# Side-chain requirements for a minibinder to a Methanobrevibacter transcriptional regulator

Target, a Methanobrevibacter transcriptional regulator or possibly one domain of it: MISKEEKLSLAAYVITSTYREKALTVLNENGTMIPKYIAEKCHVRSNHISKTLKELKTHDLIVCINEEAHKGRVYQITPLGCEIISLIPTIKGKTRTELNDLGEVEMK

Starting minibinder, 85 residues: NKETREEILNLIQELMSIGRQAEQIMDKEDEIEEEEEGGGEDAEEEMEELDKQYAELEQEMDRILYRLRKAFLKLIKEEEEEQQQ

In silico complex, binder last:
């Protein structure tokens, strides 16, 4: 079980790449998918999606459920990946609040 | 806590900059793969250099993520201490 600060850092890792955020979000919303449909939903090139899926898989945010297949590999989000998605608003809220509060003297 | 939040924001901005550089490397690799007509050693050398650059960006990302984890832990502890008071 990884720590809360590690999960927050993974959430930051995800949002700093448009490809990682889009792919993880699409899988969270649509369940199991093949790379072609993930790429289409994300509006990214197929080879970009392949690299992105590898990155997400390396951090245990997604899994391939049929690794032995040479065609039609299927990916799905992990429980950790779902947690990371749920943390994204928290990371964006902290960043947004600091940016919106530039120049203000009082806190919310 | 304000210093910790600023540190977190700065680290996230560094991560976003590195992420953009990594995406640019992927774009360059795509261009080389599309030009593999007669590719030979020059294309292979350029791909190896790009892979090296990407690996260096991954290493830099890992260092920043480590610092970010420590900054988040500091923020969490500060918030817990405020709640206990």
């Amino acid at each position: 079980m990884i720590s809360k600060e590690e999960k927050l850092s993974l959430a930051a890792y995800v949002i700093t790449s448009t490809y990682r955020e889009k792919a993880l979000t699409v899988l969270n919303e649509n369940g199991t998918m093949i790379p072609k449909y993930i790429a289409e939903k994300c509006h990214v090139r197929s080879n970009h999606i392949s690299k992105t899926l590898k990155e997400l898989k390396t951090h245990d945010l997604i899994v391939c459920i049929n690794e032995e297949a040479h065609k039609g590999r299927v990916y799905q989000i992990t429980p950790l990946g779902c947690e990371i998605i749920s943390l994204i608003p928290t990371i964006k809220g902290k960043t947004r609040t600091e940016l919106n509060d530039l120049g203000e003297v009082e806190m919310k | 806590n304000k210093e910790t939040r600023e540190e977190i924001l700065n680290l996230i901005q560094e991560l976003m900059s590195i992420g953009r550089q990594a995406e640019q490397i992927m774009d360059k690799e795509d261009e080389i793969e599309e030009e593999e007509e007669g590719g030979g050693e020059d294309a292979e050398e350029e791909m190896e250099e790009l892979d090296k650059q990407y690996a260096e960006l991954e290493q830099e990302m890992d260092r920043i993520l480590y610092r970010l984890r420590k900054a988040f832990l500091k923020l969490i502890k500060e918030e817990e201490e405020e709640q206990q008071q």

The site was largely helical. It comprised target residues from Lys4 to Arg20, a polar stretch from Arg45 to His59, and a C-terminal region from Ile91 to Met107. Two binder helices lay across it. Helix 1 ran past target Glu98, Thr16 and Tyr19 to Arg45, while helix 2 returned past target Lys51 and Tyr13 to Glu5.

All structures and binding changes described here came from computational prediction, and none was measured. Each candidate was made from the running best and compared with it.

## The target's N-terminal region and Tyr19 patch

The first candidate combined Arg5Glu and Leu68Asn, and predicted binding was greatly reduced. Binder Arg5 had rested against target Glu98, near Lys94, while binder Leu68 had grazed target Ser9 and Ala12. The variant could not be placed reliably on the target, and the loss could not be assigned to either substitution.

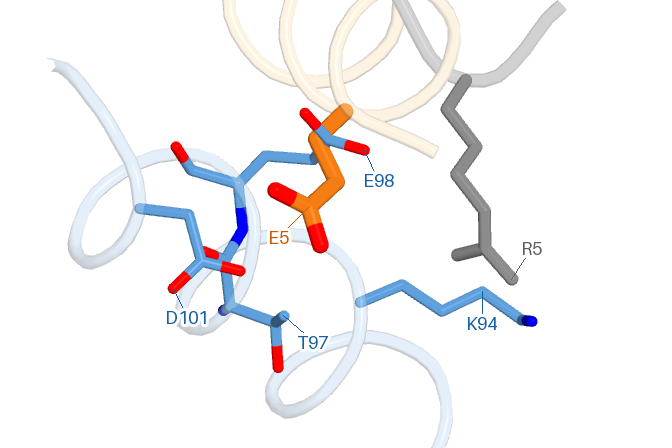
Arg5Glu laid onto the earlier design's pose near target Lys94, Thr97, Glu98 and Asp101, with the old side chain gray, the new one orange and target residues blue. Here and below, any dashes link polar atoms that lie close in one sampled model; a bond that most other predictions lack is treated as absent in the text.

Met26Tyr with Asp62Glu gave a predicted gain. The tyrosine occupied the methionine's place against target Tyr19, His48 and Lys51, where a broad ring may have fitted better. The longer Glu62 just reached target His59, and binder Glu33 gained a salt bridge to target Arg45. Both substitutions were carried forward in the new running best.

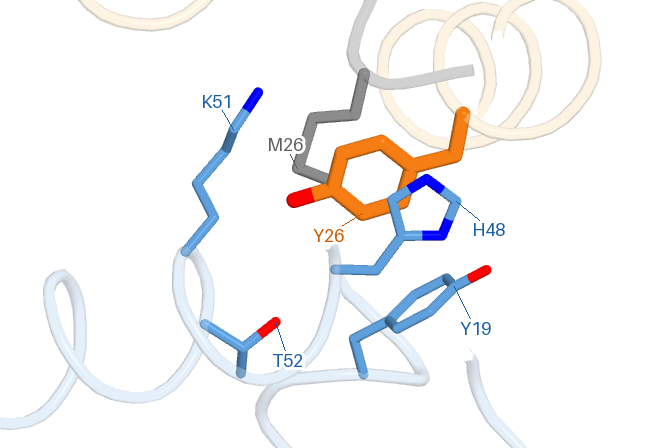
Met26Tyr among target Tyr19, His48, Lys51 and Thr52.

A candidate bearing Gln13Glu, Phe72Lys and Leu75Ile was predicted to bind far more weakly, with no dependable pose. Binder Gln13 and Leu75 had made only glancing contacts, whereas Phe72 had nestled among target Glu5, Leu8, Ser9 and Ile91. Placing a charge in that partly hydrophobic patch was a plausible, though untested, cause.

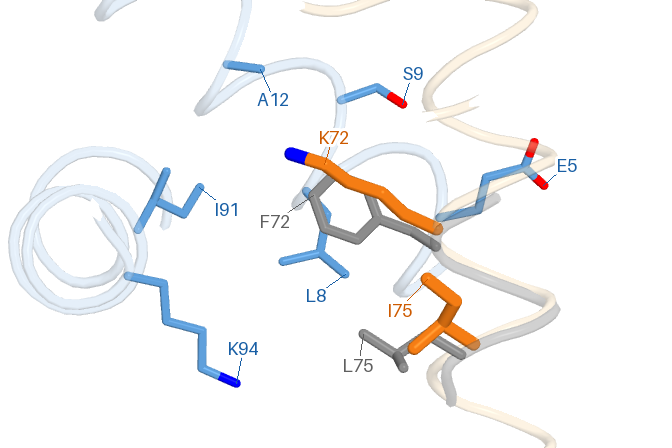
Phe72Lys and Leu75Ile near target Glu5, Leu8, Ser9, Ala12, Ile91 and Lys94.

Glu23Ser and Leu73Ser together produced a large predicted loss. Binder Glu23 had hydrogen-bonded to target Thr18 and lain against Tyr19, but the short serine lost the bonds and only brushed the ring. Ser73 still met target Glu5, although with less nonpolar surface to offer than leucine. Either change could have contributed.

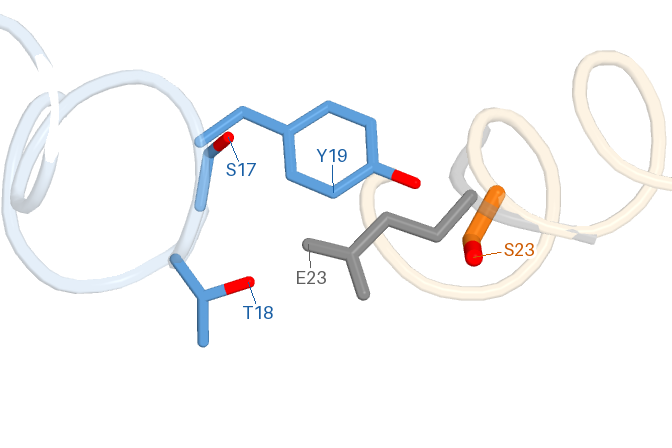
Glu23Ser beside target Ser17, Thr18 and Tyr19.

## Helix 1 and the basic patch at target Arg45 and Lys51

With Leu15Val alone, predicted binding fell sharply. The binder's leucine had contacted target Thr16, and the valine variant had no reliable pose. Valine is shorter and branches at its beta carbon, so it may have both fallen short of the target and suited the helix less well.

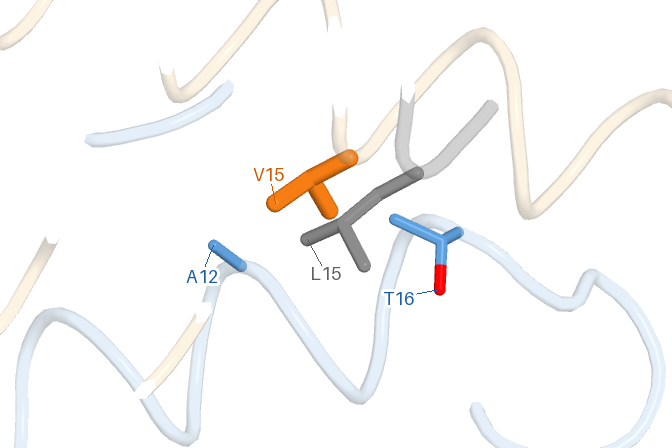
Leu15Val opposite target Ala12 and Thr16.

The candidate with Leu9Asp, Met16Asn and Asp30Lys was expected to be a much weaker binder, and its placement was uncertain. Binder Leu9 had lain against target Thr95, Glu98 and Leu99, and Met16 against target Ile15 and Thr16. Binder Asp30 had formed a salt bridge with target Arg45 and a hydrogen bond with His48. Two nonpolar side chains thus became polar and a complementary charge was reversed, leaving several possible causes.

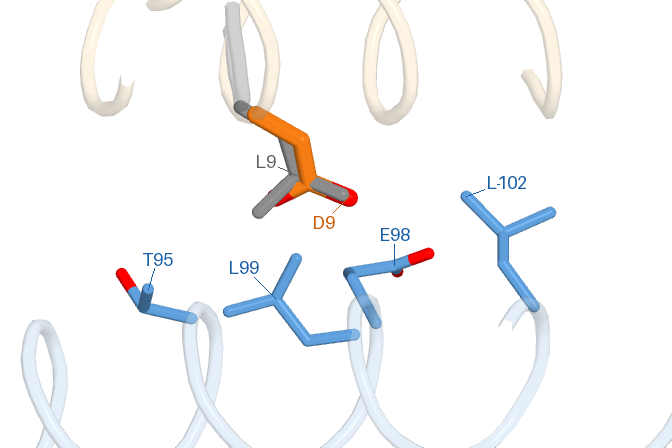
Leu9Asp laid onto the earlier design's pose near target Thr95, Glu98, Leu99 and Leu102.

Pairing Tyr54Glu with Leu73Glu greatly reduced predicted binding. Binder Tyr54 had rested on target Lys51 and hydrogen-bonded to Glu55, and the glutamate exchanged these contacts for a salt bridge to Lys51. Binder Glu73, meanwhile, placed a negative charge beside target Glu5. The new ion pair evidently did not offset the lost ring, the repulsion, or both.

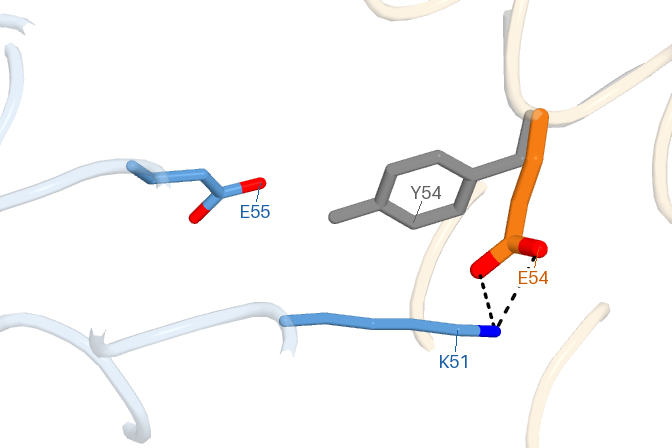
Tyr54Glu next to target Lys51 and Glu55.

Tyr26Leu plus Glu34Tyr was predicted to bind more weakly. Leucine retained contact with target Tyr19, His48 and Lys51, but may have covered them less fully than the ring. Tyr34 found no consistent partner where glutamate had skimmed target Arg45, and binder Glu33 lost its salt bridge to that arginine.

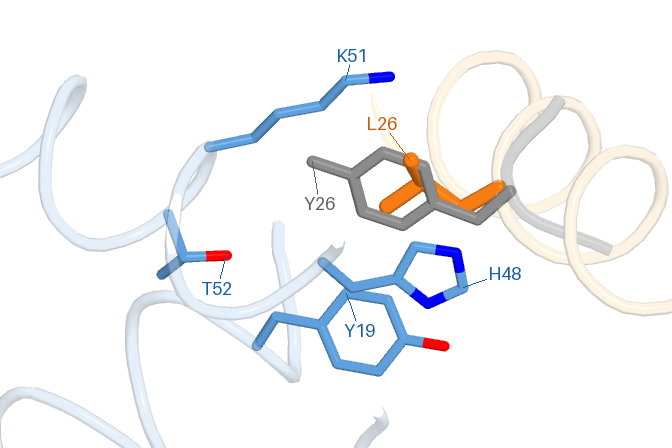
Tyr26Leu among target Tyr19, His48, Lys51 and Thr52.

Glu29Pro by itself brought a large predicted loss. The binder's glutamate had been only loosely associated with target His48 and Lys51, so its own contacts explained little. Proline lacks the amide hydrogen needed within a helix and probably distorted helix 1. Consistent with this, binder Asp30 lost its hydrogen bond to target His48, and Glu33 its salt bridge to Arg45.

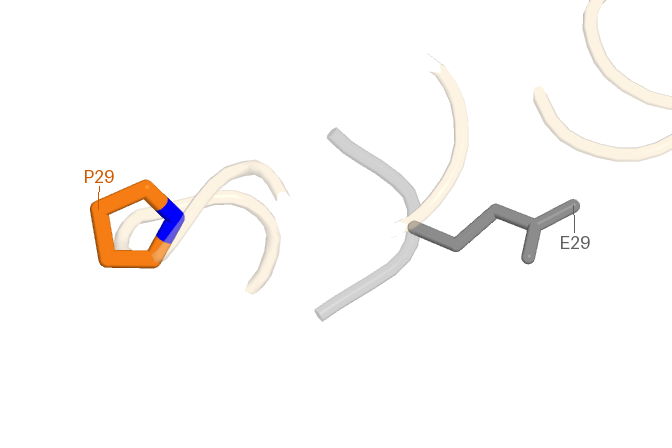
Glu29Pro, with the old binder laid onto the new pose and no target residue close enough to be drawn.

## The surface around target Ala12 and Thr16

For Leu9Ile combined with Phe72Met, predicted binding was greatly reduced and no trustworthy pose emerged. Binder Leu9 had met the target's C-terminal helix, and Phe72 the patch around target Leu8 and Ile91. Both replacements were hydrophobic, suggesting that shape mattered at one or both positions.

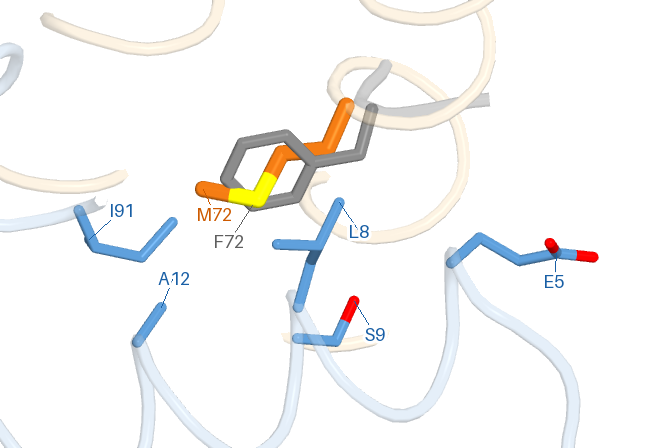
Phe72Met near target Glu5, Leu8, Ser9, Ala12 and Ile91.

The single substitution Leu15Thr yielded a candidate expected to be a far weaker binder. As with valine, a short, beta-branched residue replaced the leucine facing target Thr16, and the complex could not be modelled with confidence. Since nonpolar valine had fared similarly, length or branching was a likelier cause than the hydroxyl group.

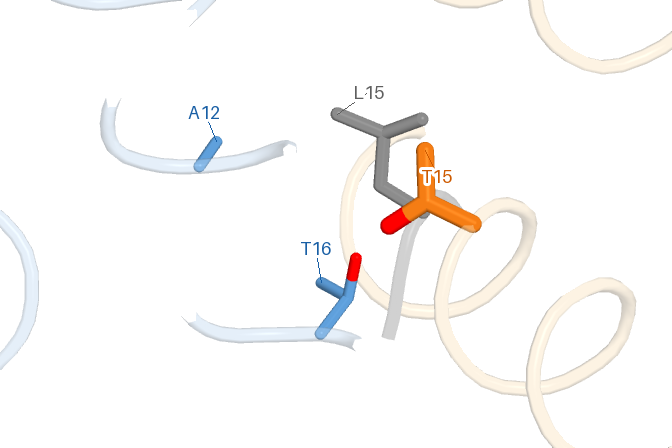
Leu15Thr opposite target Ala12 and Thr16.

Glu6Arg, Glu23Lys and Glu34Leu left predicted binding essentially unchanged and were not retained. Binder position 6 still grazed target Leu102, and position 34 lost its marginal contact with target Arg45. Lys23 gave up the hydrogen bonds to target Thr18 but, unlike the earlier serine, stayed against Tyr19. A long side chain there may have mattered more than its charge.

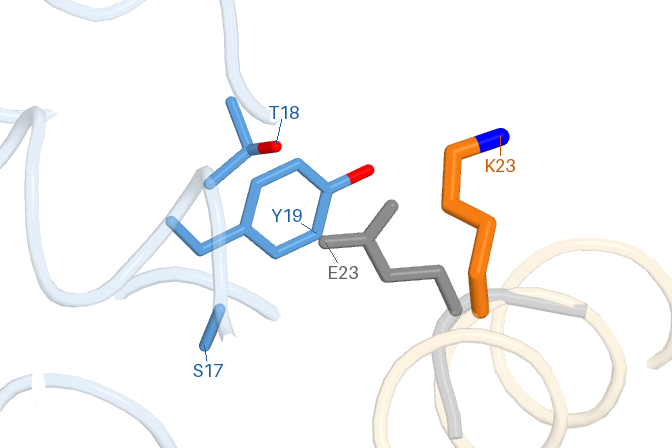
Glu23Lys beside target Ser17, Thr18 and Tyr19.

Leu15Met, made alone, improved predicted binding. Whereas leucine had met only target Thr16, methionine also reached Ala12 and Tyr13. Binder Ile12 and Met16 gained contacts with target Ala12 and Met107, respectively, and Glu62 hydrogen-bonded to target His59. A long, flexible, unbranched side chain appeared to suit this surface, and the candidate became the running best.

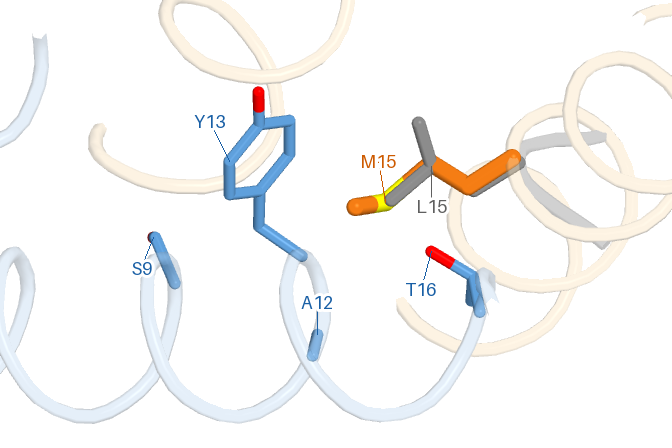
Leu15Met facing target Ser9, Ala12, Tyr13 and Thr16.

The candidate carrying Glu44Gln, Glu58Leu and Met61Asn was predicted to bind more tightly. Binder Glu58 had sat close to the like-charged target Glu55, and leucine replaced that apparent repulsion with side-chain packing. This was the readiest explanation, although it was not isolated. Binder position 44 had no consistent partner, and Asn61 only brushed target Tyr13 and Arg20, where methionine had rested on Tyr13. All three entered the running best, despite binder Met15 losing contact with target Ala12.

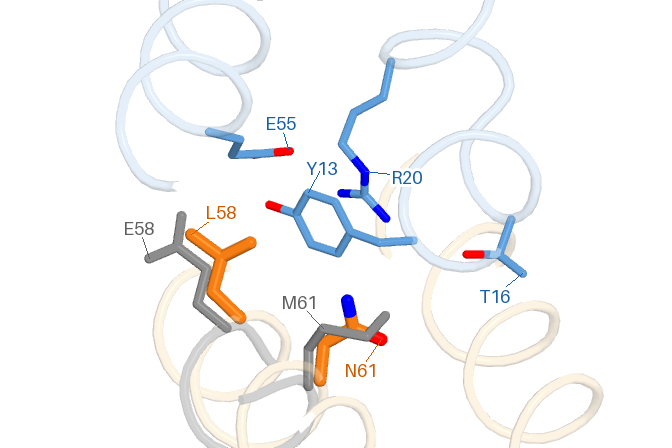
Met61Asn and Glu58Leu near target Tyr13, Thr16, Arg20 and Glu55.

Met15Leu, Glu62Asp and Leu73Ala together gave a predicted loss. Binder Leu15 touched target Ala12 and Thr16 but not Tyr13, the shorter Asp62 lost the hydrogen bond to target His59, and Ala73 still met target Glu5. The result agreed with the earlier advantage of methionine at position 15, though all three shortened side chains may have played a part.

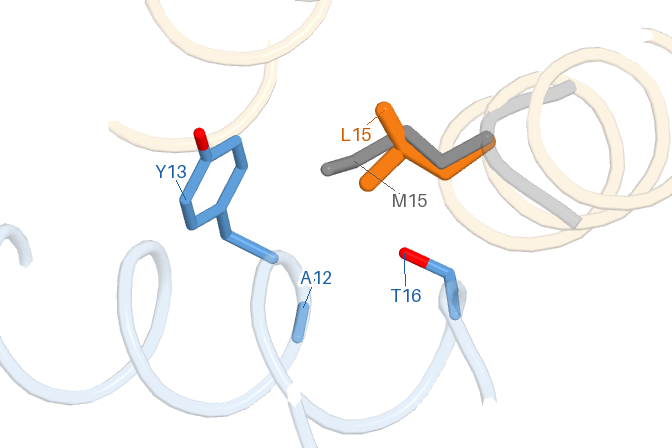
Met15Leu opposite target Ala12, Tyr13 and Thr16.

## The rim of the interface

With Arg5Glu, Met16Ala and Leu75Gln, predicted binding stayed about level, and the running best stood. Binder position 5 lost its salt bridge to target Glu98, Ala16 kept contact with target Thr16 but not Met107, and Gln75 grazed target Lys94. The tolerance of Arg5Glu here pointed to Leu68Asn as the likelier cause of the first candidate's loss, although the backgrounds differed.

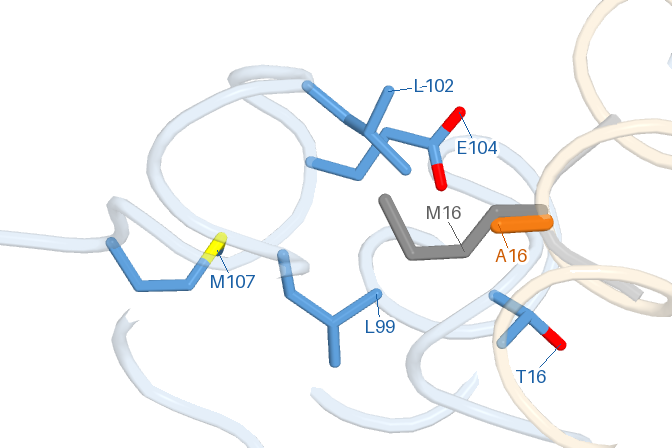
Met16Ala near target Thr16, Leu99, Leu102, Glu104 and Met107.

Glu34Asp made no appreciable difference to predicted binding and was not kept. In the running best, binder Glu34 formed a salt bridge with target Arg45, and aspartate preserved it. The flexible arginine could presumably accommodate an acid of either length.

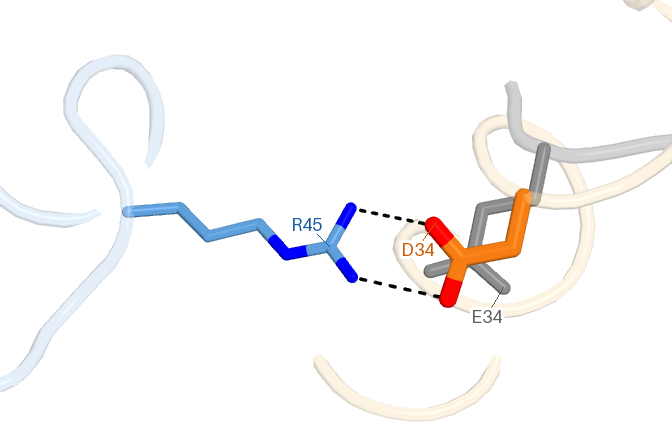
Glu34Asp beside target Arg45.

Arg5Glu paired with Glu29Gln likewise left predicted binding unchanged and was set aside. The binder gave up salt bridges to target Glu98 and Lys51, with Gln29 only skimming His48 and Lys51. Neither ion pair seemed essential, which supported backbone distortion as the reason for the earlier loss with proline.

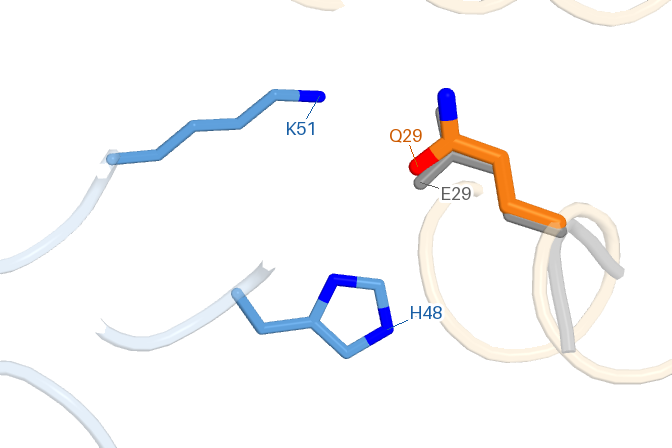
Glu29Gln near target His48 and Lys51.

For Glu33Asp with Phe72Ile, the prediction showed neither gain nor loss, and the running best was retained. Asp33 lost a salt bridge to target Arg45 and a hydrogen bond to Asn47. Ile72 stayed against target Glu5, Leu8 and Ser9 but no longer reached Ile91. An aromatic ring therefore appeared dispensable here, and the earlier loss with Phe72Met may have owed something to the accompanying Leu9Ile.

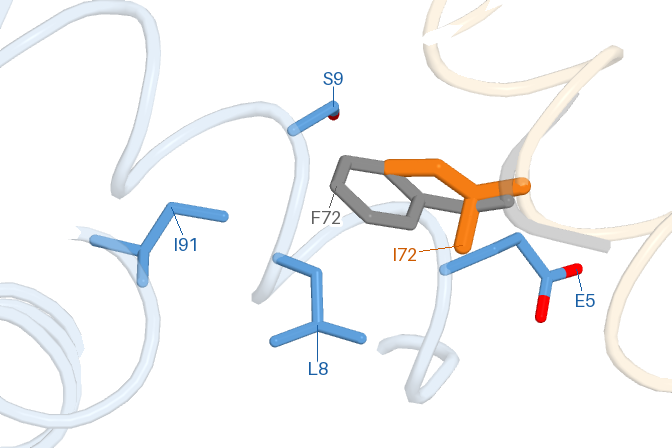
Phe72Ile among target Glu5, Leu8, Ser9 and Ile91.

## The interface as a whole

The best design overall carried Leu15Met, Met26Tyr, Glu44Gln, Glu58Leu, Met61Asn and Asp62Glu. It had a confidently modelled interface and was predicted to bind far more tightly than the starting design.

Its sequence was: NKETREEILNLIQEMMSIGRQAEQIYDKEDEIEEEEEGGGEDAQEEMEELDKQYAELLQENERILYRLRKAFLKLIKEEEEEQQQ

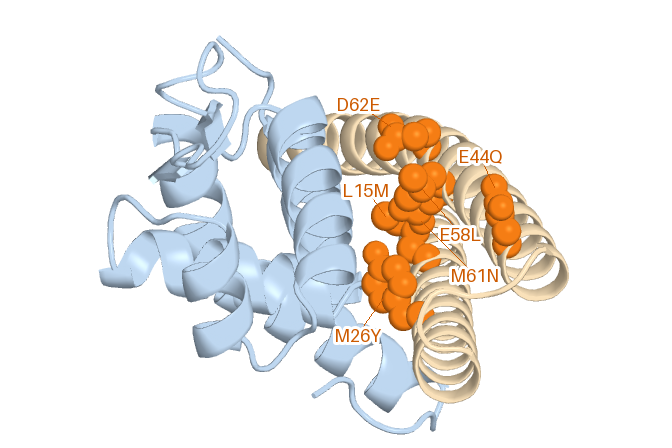
The whole final complex, with the target pale blue, the binder pale orange and the side chains that differ from the start as orange spheres.

The predictions favored a long, nonpolar side chain at binder position 15, with methionine against target Tyr13 and Thr16 the best of those tried. On the evidence of combined substitutions, they also favored tyrosine at binder position 26 against target Tyr19, His48 and Lys51, leucine at 58 beside target Glu55, and glutamate at 62 within reach of target His59.

Less directly, they supported keeping binder Leu9, Tyr54, Leu68 and Leu73, a long side chain at 23, and phenylalanine or isoleucine at 72. Acidic residues around binder Asp30 complemented target Arg45, although the salt bridges from positions 5, 29 and 33 could be given up with little predicted effect.

The predictions most clearly disfavored short, beta-branched residues at binder position 15 and proline at 29 within helix 1. They also cautioned against charges in the hydrophobic contacts at binder positions 9 and 72, and against like charges facing target Glu5, Arg45 or Glu55.